# Nanobody substitutions against a DUF424 domain-containing protein

The target is a DUF424 domain-containing protein from Candidatus Woesearchaeota.

Target sequence: MRLTKKELPGKRLLVTAIDAALAGRSFEEDDKVLDFSAGFFAGADATPDEIIAAVKLAHHAIVAGEKTIALVEEKIGLSSVKKIDGIPYAILVEA

Starting nanobody, numbered sequentially along the chain: DVQLVESGGGLVQPGGSLRLSCAASGRTISTYGMGWFRQAPGKAREFVVAINWYGETHDAVSLEGRFTISRDNAKNTVYLQINSLRPEDTAVYYCASGDISFDPDGGAVRVLEYWGQGTLVTVSS

Co-folded model of the target and the binder:
């Protein structure tokens, strides 16, 4: 699994966590898009514990892929999982 | 249900200006990415301008800064200001919602989930 963290002004944290197989790829279904083609996902693998810790701290998180979604659903819970081109994803926003 | 409804399209003369509106329901736009796209007859839909959830904007360089996005969080509405209109700007303009995060190297994580029905802008000489 791949993990990217970005700190924004005001100590807000943006997190993206995806299955490694999705890195560098883009998916389209009708007019919907799920785009992970950005090169910063080519970096290090992350452990399940690192993924969960980051998602819990996130102001805004994108999680995608069968493995990553299953992990986050099990450990945190997800209320809304959608699919684009058969790829499951969720957007988590601060309440 | 998330719904996006564009309005403000019409017939304008070259050199004129127009402001389009996109009223959103079922989603609070201040916590998501919003963008404008357009599609001329017989062409692919193309990116015009977007605003990400933390308020930064990005526009297509080829449009020479003539297109500006803004938002009114109290009205849950985004706007597209179009200046110095040219005949080649004739298109159906679409509002879209999702999640957009830009990095300095030009990469982005982009999720485009919802689209409006579009509003037609016709620029005739």
């Amino acid at each position: 699994m791949r993990l990217t963290k970005k700190e924004l002004p005001g100590k807000r944290l943006l997190v993206t966590a995806i299955d490694a197989a999705l890195a560098g790829r883009s998916f389209e279904e009708d007019d919907k898009v799920l785009d992970f083609s950005a090169g910063f996902f080519a970096g290090a693998d992350a452990t399940p514990d690192e993924i969960i810790a980051a998602v819990k701290l996130a102001h805004h998180a994108i999680v995608a892929g069968e493995k990553t979604i299953a992990l986050v659903e099990e450990k945190i819970g997800l209320s809304s999982v959608k699919k684009i081109d058969g790829i499951p994803y969720a957007i988590l926003v601060e309440a | 249900d998330v719904q996006l409804v564009e309005s403000g399209g019409g017939l304008v003369q070259p050199g004129g200006s127009l402001r389009l509106s996109c009223a959103a329901s079922g989603r609070t736009i201040s916590t998501y990415g919003m963008g404008w796209f357009r599609q001329a007859p017989g062409k692919a839909r193309e990116f015009v301008v977007a605003i990400n959830w933390y308020g930064e904007t990005h526009d297509a360089v080829s449009l020479e800064g003539r297109f500006t996005i803004s938002r009114d969080n109290a009205k849950n509405t985004v706007y597209l200001q179009i200046n110095s209109l040219r005949p080649e700007d004739t298109a159906v303009y679409y509002c879209a919602s999702g999640d957009i995060s830009f990095d300095p190297d030009g990469g982005a994580v982009r999720v485009l989930e919802y689209w409006g029905q579009g509003t037609l802008v016709t620029v005739s000489s």

All structures and binding effects described here are computed, and however reasonable they seem, none has been measured.

## T31S and F102L

Binder T31, in CDR1, only grazes target H60 and V93, while F102, in CDR3, makes a backbone hydrogen bond to target K6. Substituting serine and leucine gives a mutant that outperforms the starting design in silico and becomes the running best.

S31 now packs against target V93, but L102 has no stable contact, and binder V109 and V111 lose their packing on target F40 and I91, respectively. These contacts do not readily explain the gain.

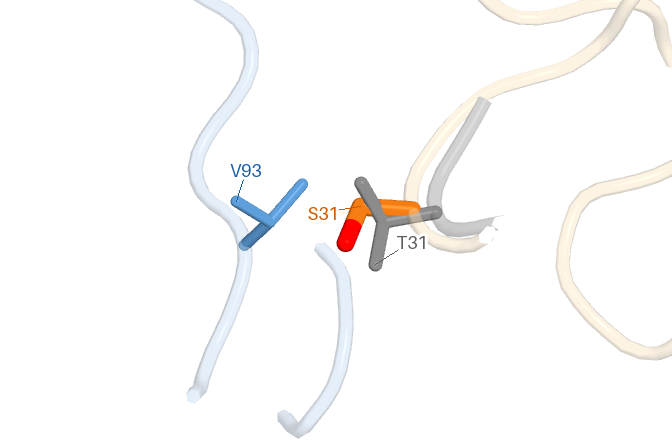
T31S beside target V93, with the old side chain gray, the new one orange and target residues blue. These views use one predicted model apiece and draw its polar contacts as dashes; some don't hold up in repeat predictions, and the text doesn't count them.

## Y32L and Y114F

Binder Y32, in CDR1, rests on target I91 and V93, and Y114, in CDR3, hydrogen-bonds to target K82. With leucine and phenylalanine in their places, the mutant greatly underperforms the running best in silico.

No reliable binding pose emerges. Leucine lacks the broad aromatic face and phenylalanine lacks the hydroxyl, so either loss could be responsible.

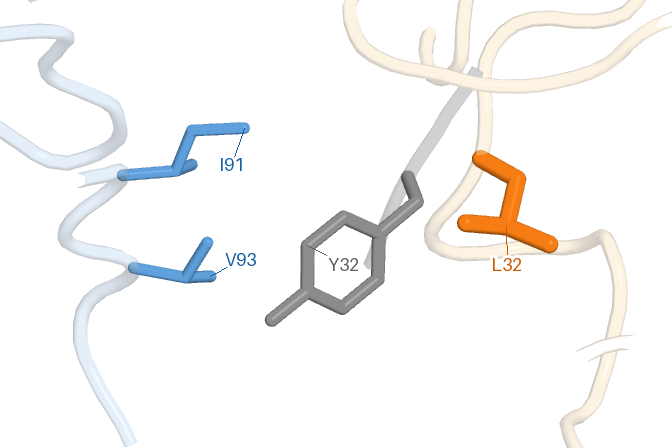
Y32L beside target I91 and V93.

## Y32I and D103V

Isoleucine replaces binder Y32 over target I91 and V93, and valine replaces CDR3 residue D103, which just brushes target K6 and F40. In silico, this pair underperforms by a wide margin.

The pose is again uncertain. The missing ring, the missing charge or both may matter.

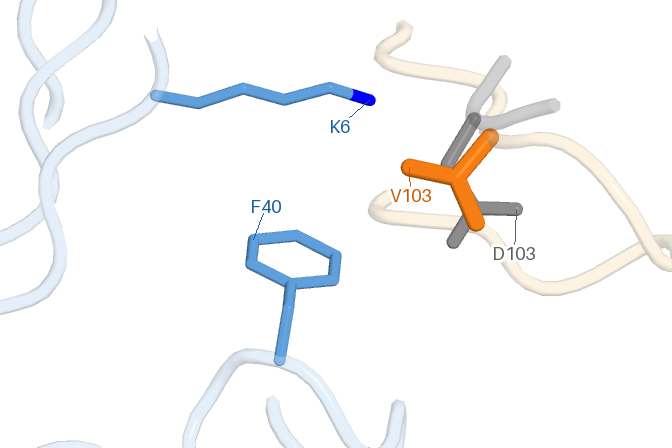
D103V near target K6 and F40, with the mutant laid onto the earlier design's pose.

## D103I

Binder D103, with its light contact to target K6 and F40, now changes alone. The isoleucine mutant heavily underperforms in silico.

I103 does pack on target F40, so an added hydrophobic contact is no guarantee of improvement. Aspartate may support the loop's shape or suit a partly exposed position.

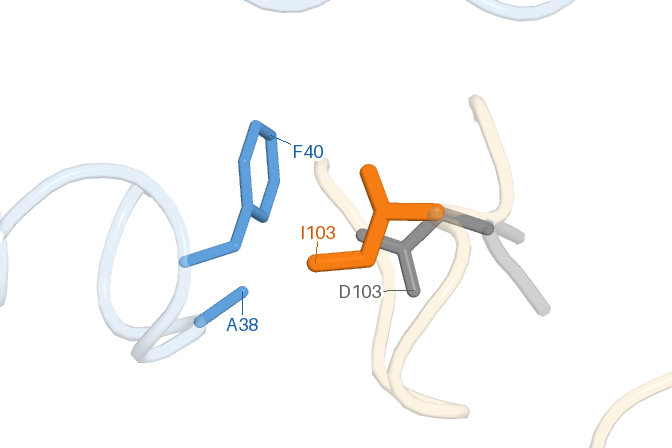
D103I near target A38 and F40, with the old binder laid onto the new pose.

## L112F and E113Q

In CDR3, binder L112 packs on target V33 and pairs with it through backbone hydrogen bonding. E113 forms a salt bridge with target K82, and both hydrogen-bonds to and packs on target Y89. The double mutant underperforms severely in silico.

It cannot be placed confidently on the target. Glutamine cannot keep the salt bridge, and phenylalanine may fit poorly against V33.

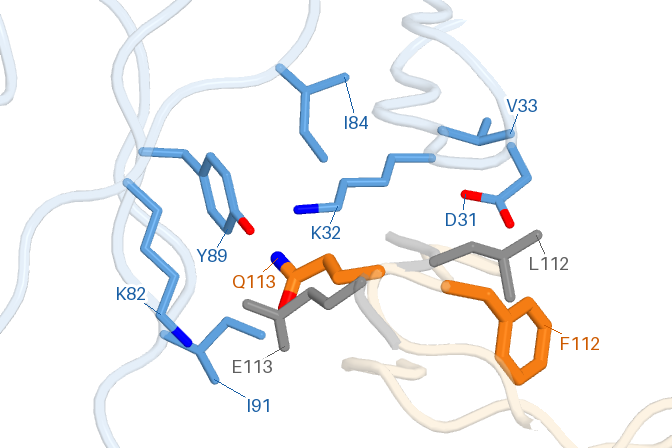
E113Q and L112F near target V33, K82 and Y89, with the mutant laid onto the earlier design's pose.

## V111I

Binder V111, in CDR3, lies against target L34 and Y89. Lengthened to isoleucine, it yields a mutant that outperforms the running best in silico and takes its place.

I111 keeps those contacts and also reaches target I62 and I91. The extra carbon probably fills a hydrophobic hollow among these strand residues while preserving valine's strand-friendly β-branching.

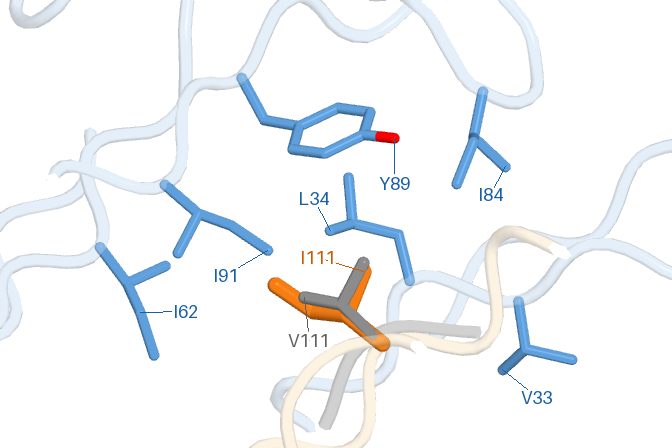
V111I among target L34, I62, Y89 and I91.

## S31A and D103F

Binder S31 packs on target V93, and D103 skims target F40. Alanine and phenylalanine at these positions produce a mutant that underperforms badly in silico.

F103 lies on target T4, K6 and L14, and new hydrogen bonds form elsewhere. However, A31 hardly reaches the target, binder Y32 leaves target I91, and binder W53 leaves target R12. The ring may gain its contacts by displacing others, though S31A could contribute.

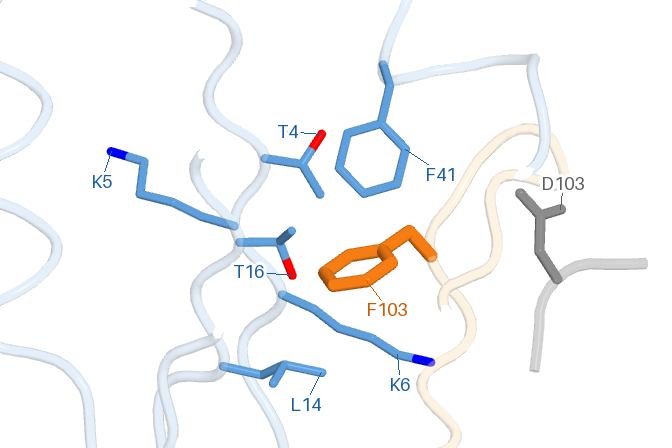
D103F near target T4, K6 and L14, with the old binder laid onto the new pose.

## Y54E and E113G

Binder Y54, in CDR2, packs on target L8, while E113 engages target K82 and Y89. When they become glutamate and glycine, the mutant falls far behind, underperforming the running best in silico.

There is no dependable pose. Glutamate is a poor partner for leucine, and glycine removes the side chain that held K82 and Y89, so both substitutions are suspect.

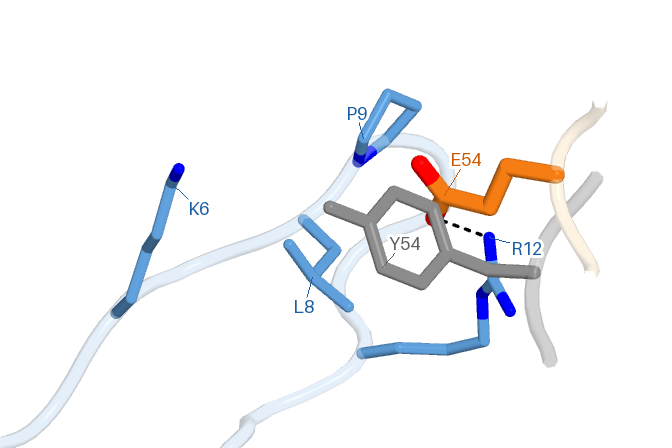
Y54E near target K6, L8, P9 and R12.

## G107D and L112F

Binder G107, in CDR3, is in faint contact with target A38, and L112 sits on target V33. This mutant underperforms in silico.

D107 only grazes target A38, G39 and F40. F112 keeps the backbone bond to V33 but loses the packing, and binder S31 slips off target V93, despite gains such as a salt bridge from binder E56 to target K6. Because a pose survives here, E113Q may have contributed to the earlier loss of one, although the backgrounds differ.

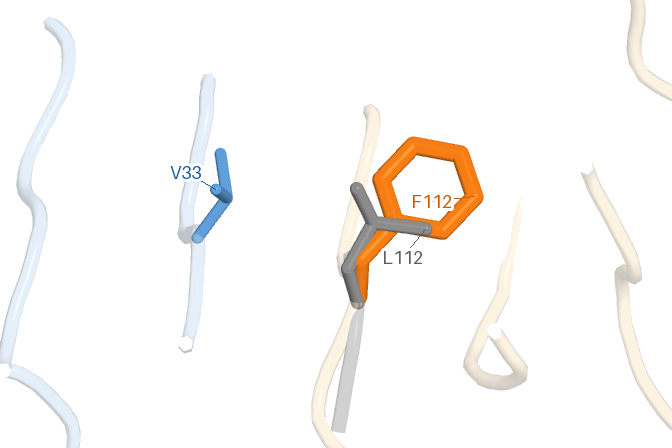
L112F beside target V33.

## V109D and L112K

Charges replace binder V109, a CDR3 residue at the edge of target D35, and L112, the partner of target V33. The result is large underperformance in silico.

No convincing pose is found. Aspartate could repel D35, and lysine puts a charge beside a hydrophobic side chain.

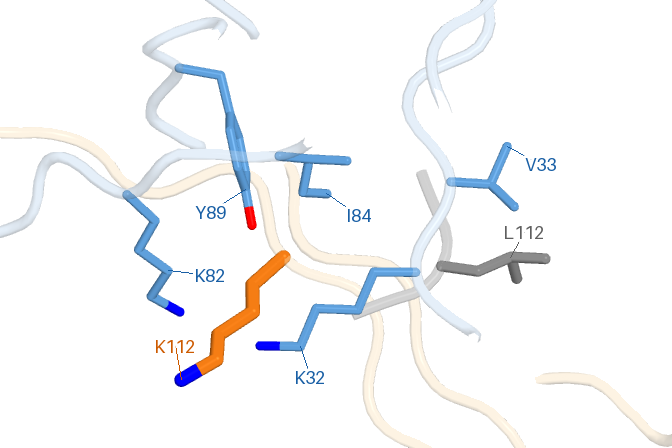
L112K near target K32, V33 and K82, with the mutant laid onto the earlier design's pose.

## S31D and A108L

Binder S31 packs on target V93, whereas A108, in CDR3, has no lasting contact. In silico, the mutant performs about level with the running best, which is retained.

The new aspartate still packs on V93, and L108 merely brushes target D35. Binder D103 gains packing on target A38, while W53 and I111 lose target R12 and I91, respectively. Both positions appear tolerant, unless opposing effects cancel.

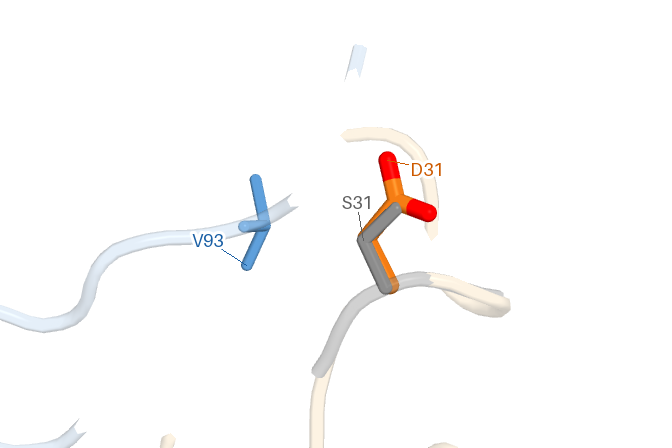
S31D beside target V93.

## S31N and Y32T

Binder S31 and Y32 together cover target V93, and Y32 also covers target I91. Changed to asparagine and threonine, they give a mutant that underperforms greatly in silico.

Neither new residue holds a contact, and binder Y114 loses its hydrogen bond to target K82. Threonine is probably too short to stand in for the ring, though asparagine may share responsibility.

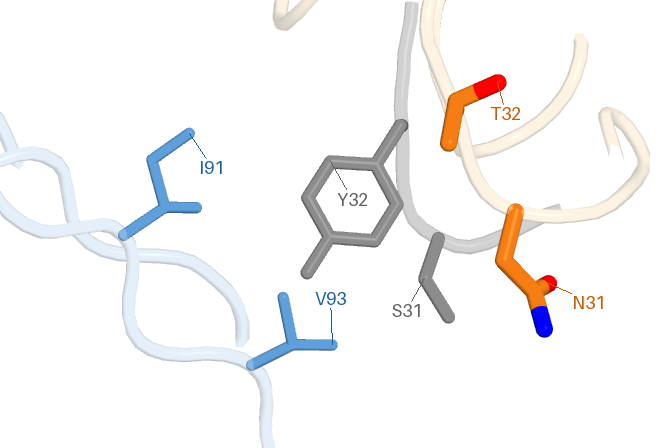
Y32T and S31N near target I91 and V93.

## D99E and R110Y

In CDR3, binder D99 hydrogen-bonds to target H60 and packs on H60 and I62, while R110 makes a backbone hydrogen bond with target D35. The mutant roughly matches the running best in silico and is not carried forward.

E99 and Y110 reproduce these contacts. Glutamate preserves the carboxylate, and a bond between backbones can plausibly survive a change of side chain.

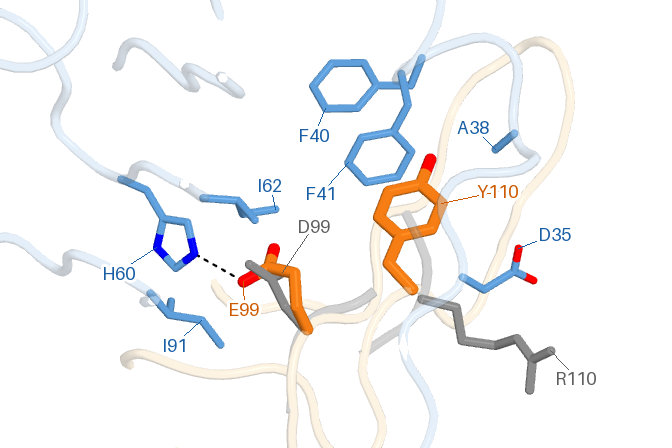
R110Y and D99E near target D35, H60 and I62.

## L102W

Binder L102 has no persistent contact with the target. Tryptophan here leaves performance in silico essentially unchanged, so leucine stays.

W102 only skims target K6. In this pose, the added bulk apparently finds little to pack against.

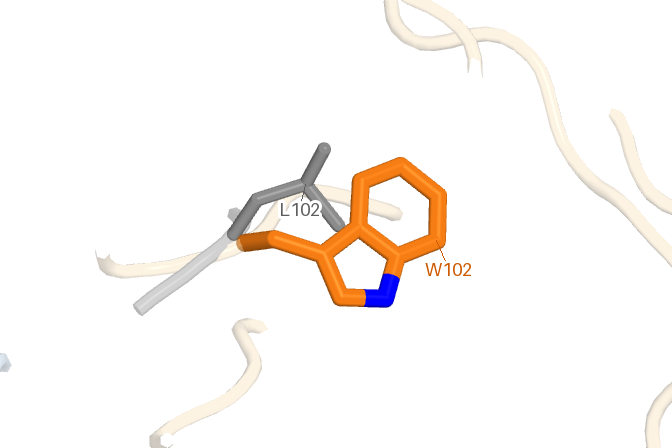
L102W, with no target residue close enough to be drawn.

## V109L and L112I

Binder V109 lightly touches target D35, and L112 meets target V33 through both backbone and side chain. With leucine at 109 and isoleucine at 112, the mutant far outperforms the running best in silico and succeeds it.

I112 keeps the V33 contacts, and L109 makes no steady contact. The gains lie elsewhere in CDR3: binder D99 packs on target I91, I100 on target L14 and I62, and L102 on target F40 and F41. The loop may settle more snugly, perhaps because β-branched isoleucine favors a strand conformation, but neither substitution is tested alone.

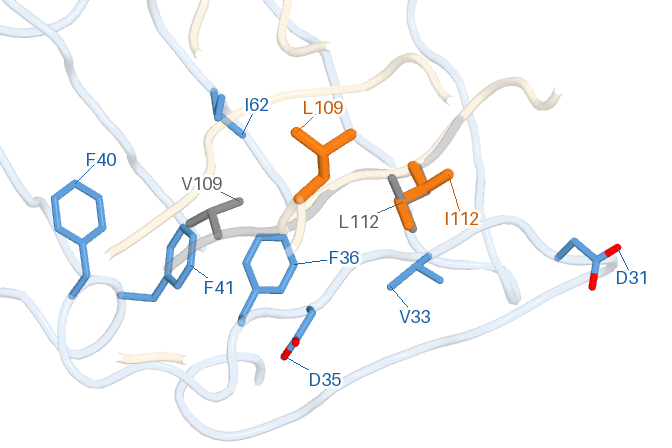
L112I and V109L near target V33, D35, F40 and F41.

## L102I and I112M

Binder L102 now packs on target F40 and F41, and I112 pairs with target V33. Substituting isoleucine and methionine makes the design underperform sharply in silico.

M112 retains the V33 contacts, but I102 only grazes target K6. Binder I100 loses target L14 and I62, and W53 loses target R12, although I111 regains target Y89. Either substitution may disturb the loop's fit.

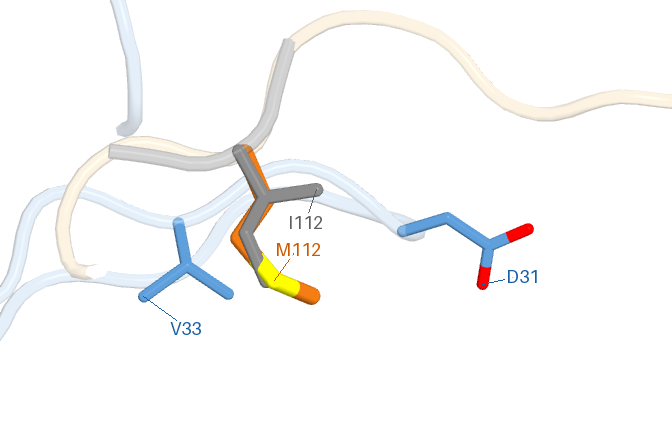
I112M near target D31 and V33.

## Y32W and D99T

Binder Y32 lies on target I91 and V93. D99 hydrogen-bonds to target H60 and packs on H60, I62 and I91. In silico, the mutant underperforms by a large margin.

W32 keeps the tyrosine's contacts. T99 still hydrogen-bonds to H60 but packs only on I62, and binder D105 leaves target A38. Since glutamate was tolerated at 99, the lost carboxylate may matter, though tryptophan's bulk is another candidate.

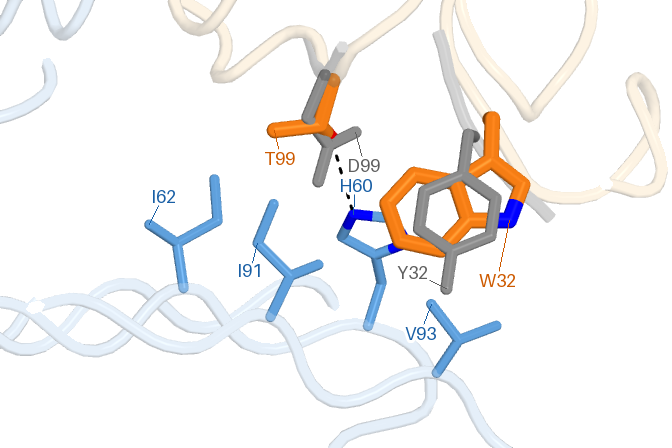
D99T and Y32W near target H60, I62, I91 and V93.

## I111S

Binder I111 packs among target L34, I62 and I91. With serine as its only substitution, the mutant drastically underperforms in silico.

Its pose is unreliable. A small polar side chain probably leaves the hydrophobic hollow unfilled, consistent with the benefit of lengthening valine here.

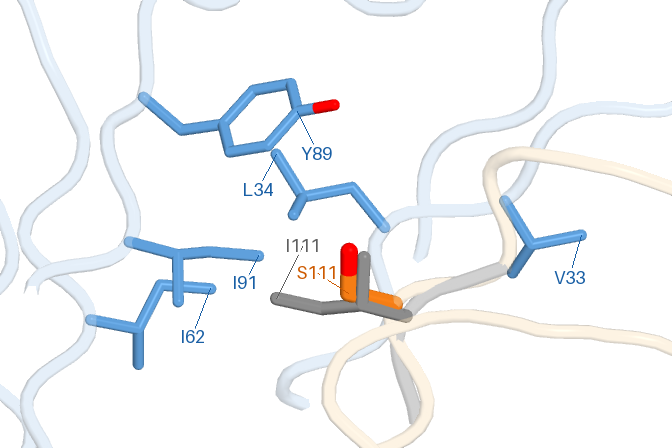
I111S among target L34, I62, Y89 and I91.

## What the target favors

The best design carries T31S, F102L, V109L, V111I and L112I. It far outperforms the start in silico, and its interface is predicted with confidence.

Its sequence is: DVQLVESGGGLVQPGGSLRLSCAASGRTISSYGMGWFRQAPGKAREFVVAINWYGETHDAVSLEGRFTISRDNAKNTVYLQINSLRPEDTAVYYCASGDISLDPDGGALRIIEYWGQGTLVTVSS

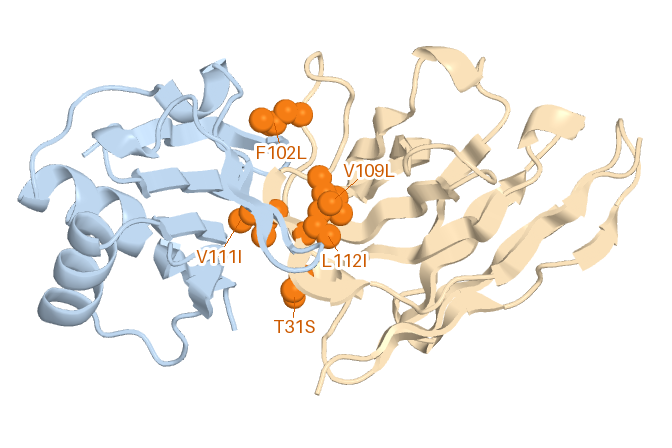
The whole final complex, with the target pale blue, the binder pale orange and side chains that differ from the start as orange spheres.

The predictions favor a CDR3 that pairs its backbone with target V33 and D35 and sets isoleucine at binder position 111 against target L34, I62 and I91. Isoleucine at 112 with leucine at 109 is the preferred combination, accompanied by binder I100 and L102 covering target L14, F40, F41 and I62.

Around this core, the models favor an acidic residue at binder 99 for target H60, glutamate at 113 for target K82 and Y89, and tyrosines at 32 for target I91 and V93, at 54 for L8 and at 114 for K82. This evidence comes from paired substitutions, so it is less certain. Binder positions 31, 108 and 110 appear more permissive.

The predictions argue against a small polar residue at 111, hydrophobic replacements for D103 and, more tentatively, charges at 109 and 112 or an aromatic ring at 112. Extra contacts alone do not ensure stronger predicted binding.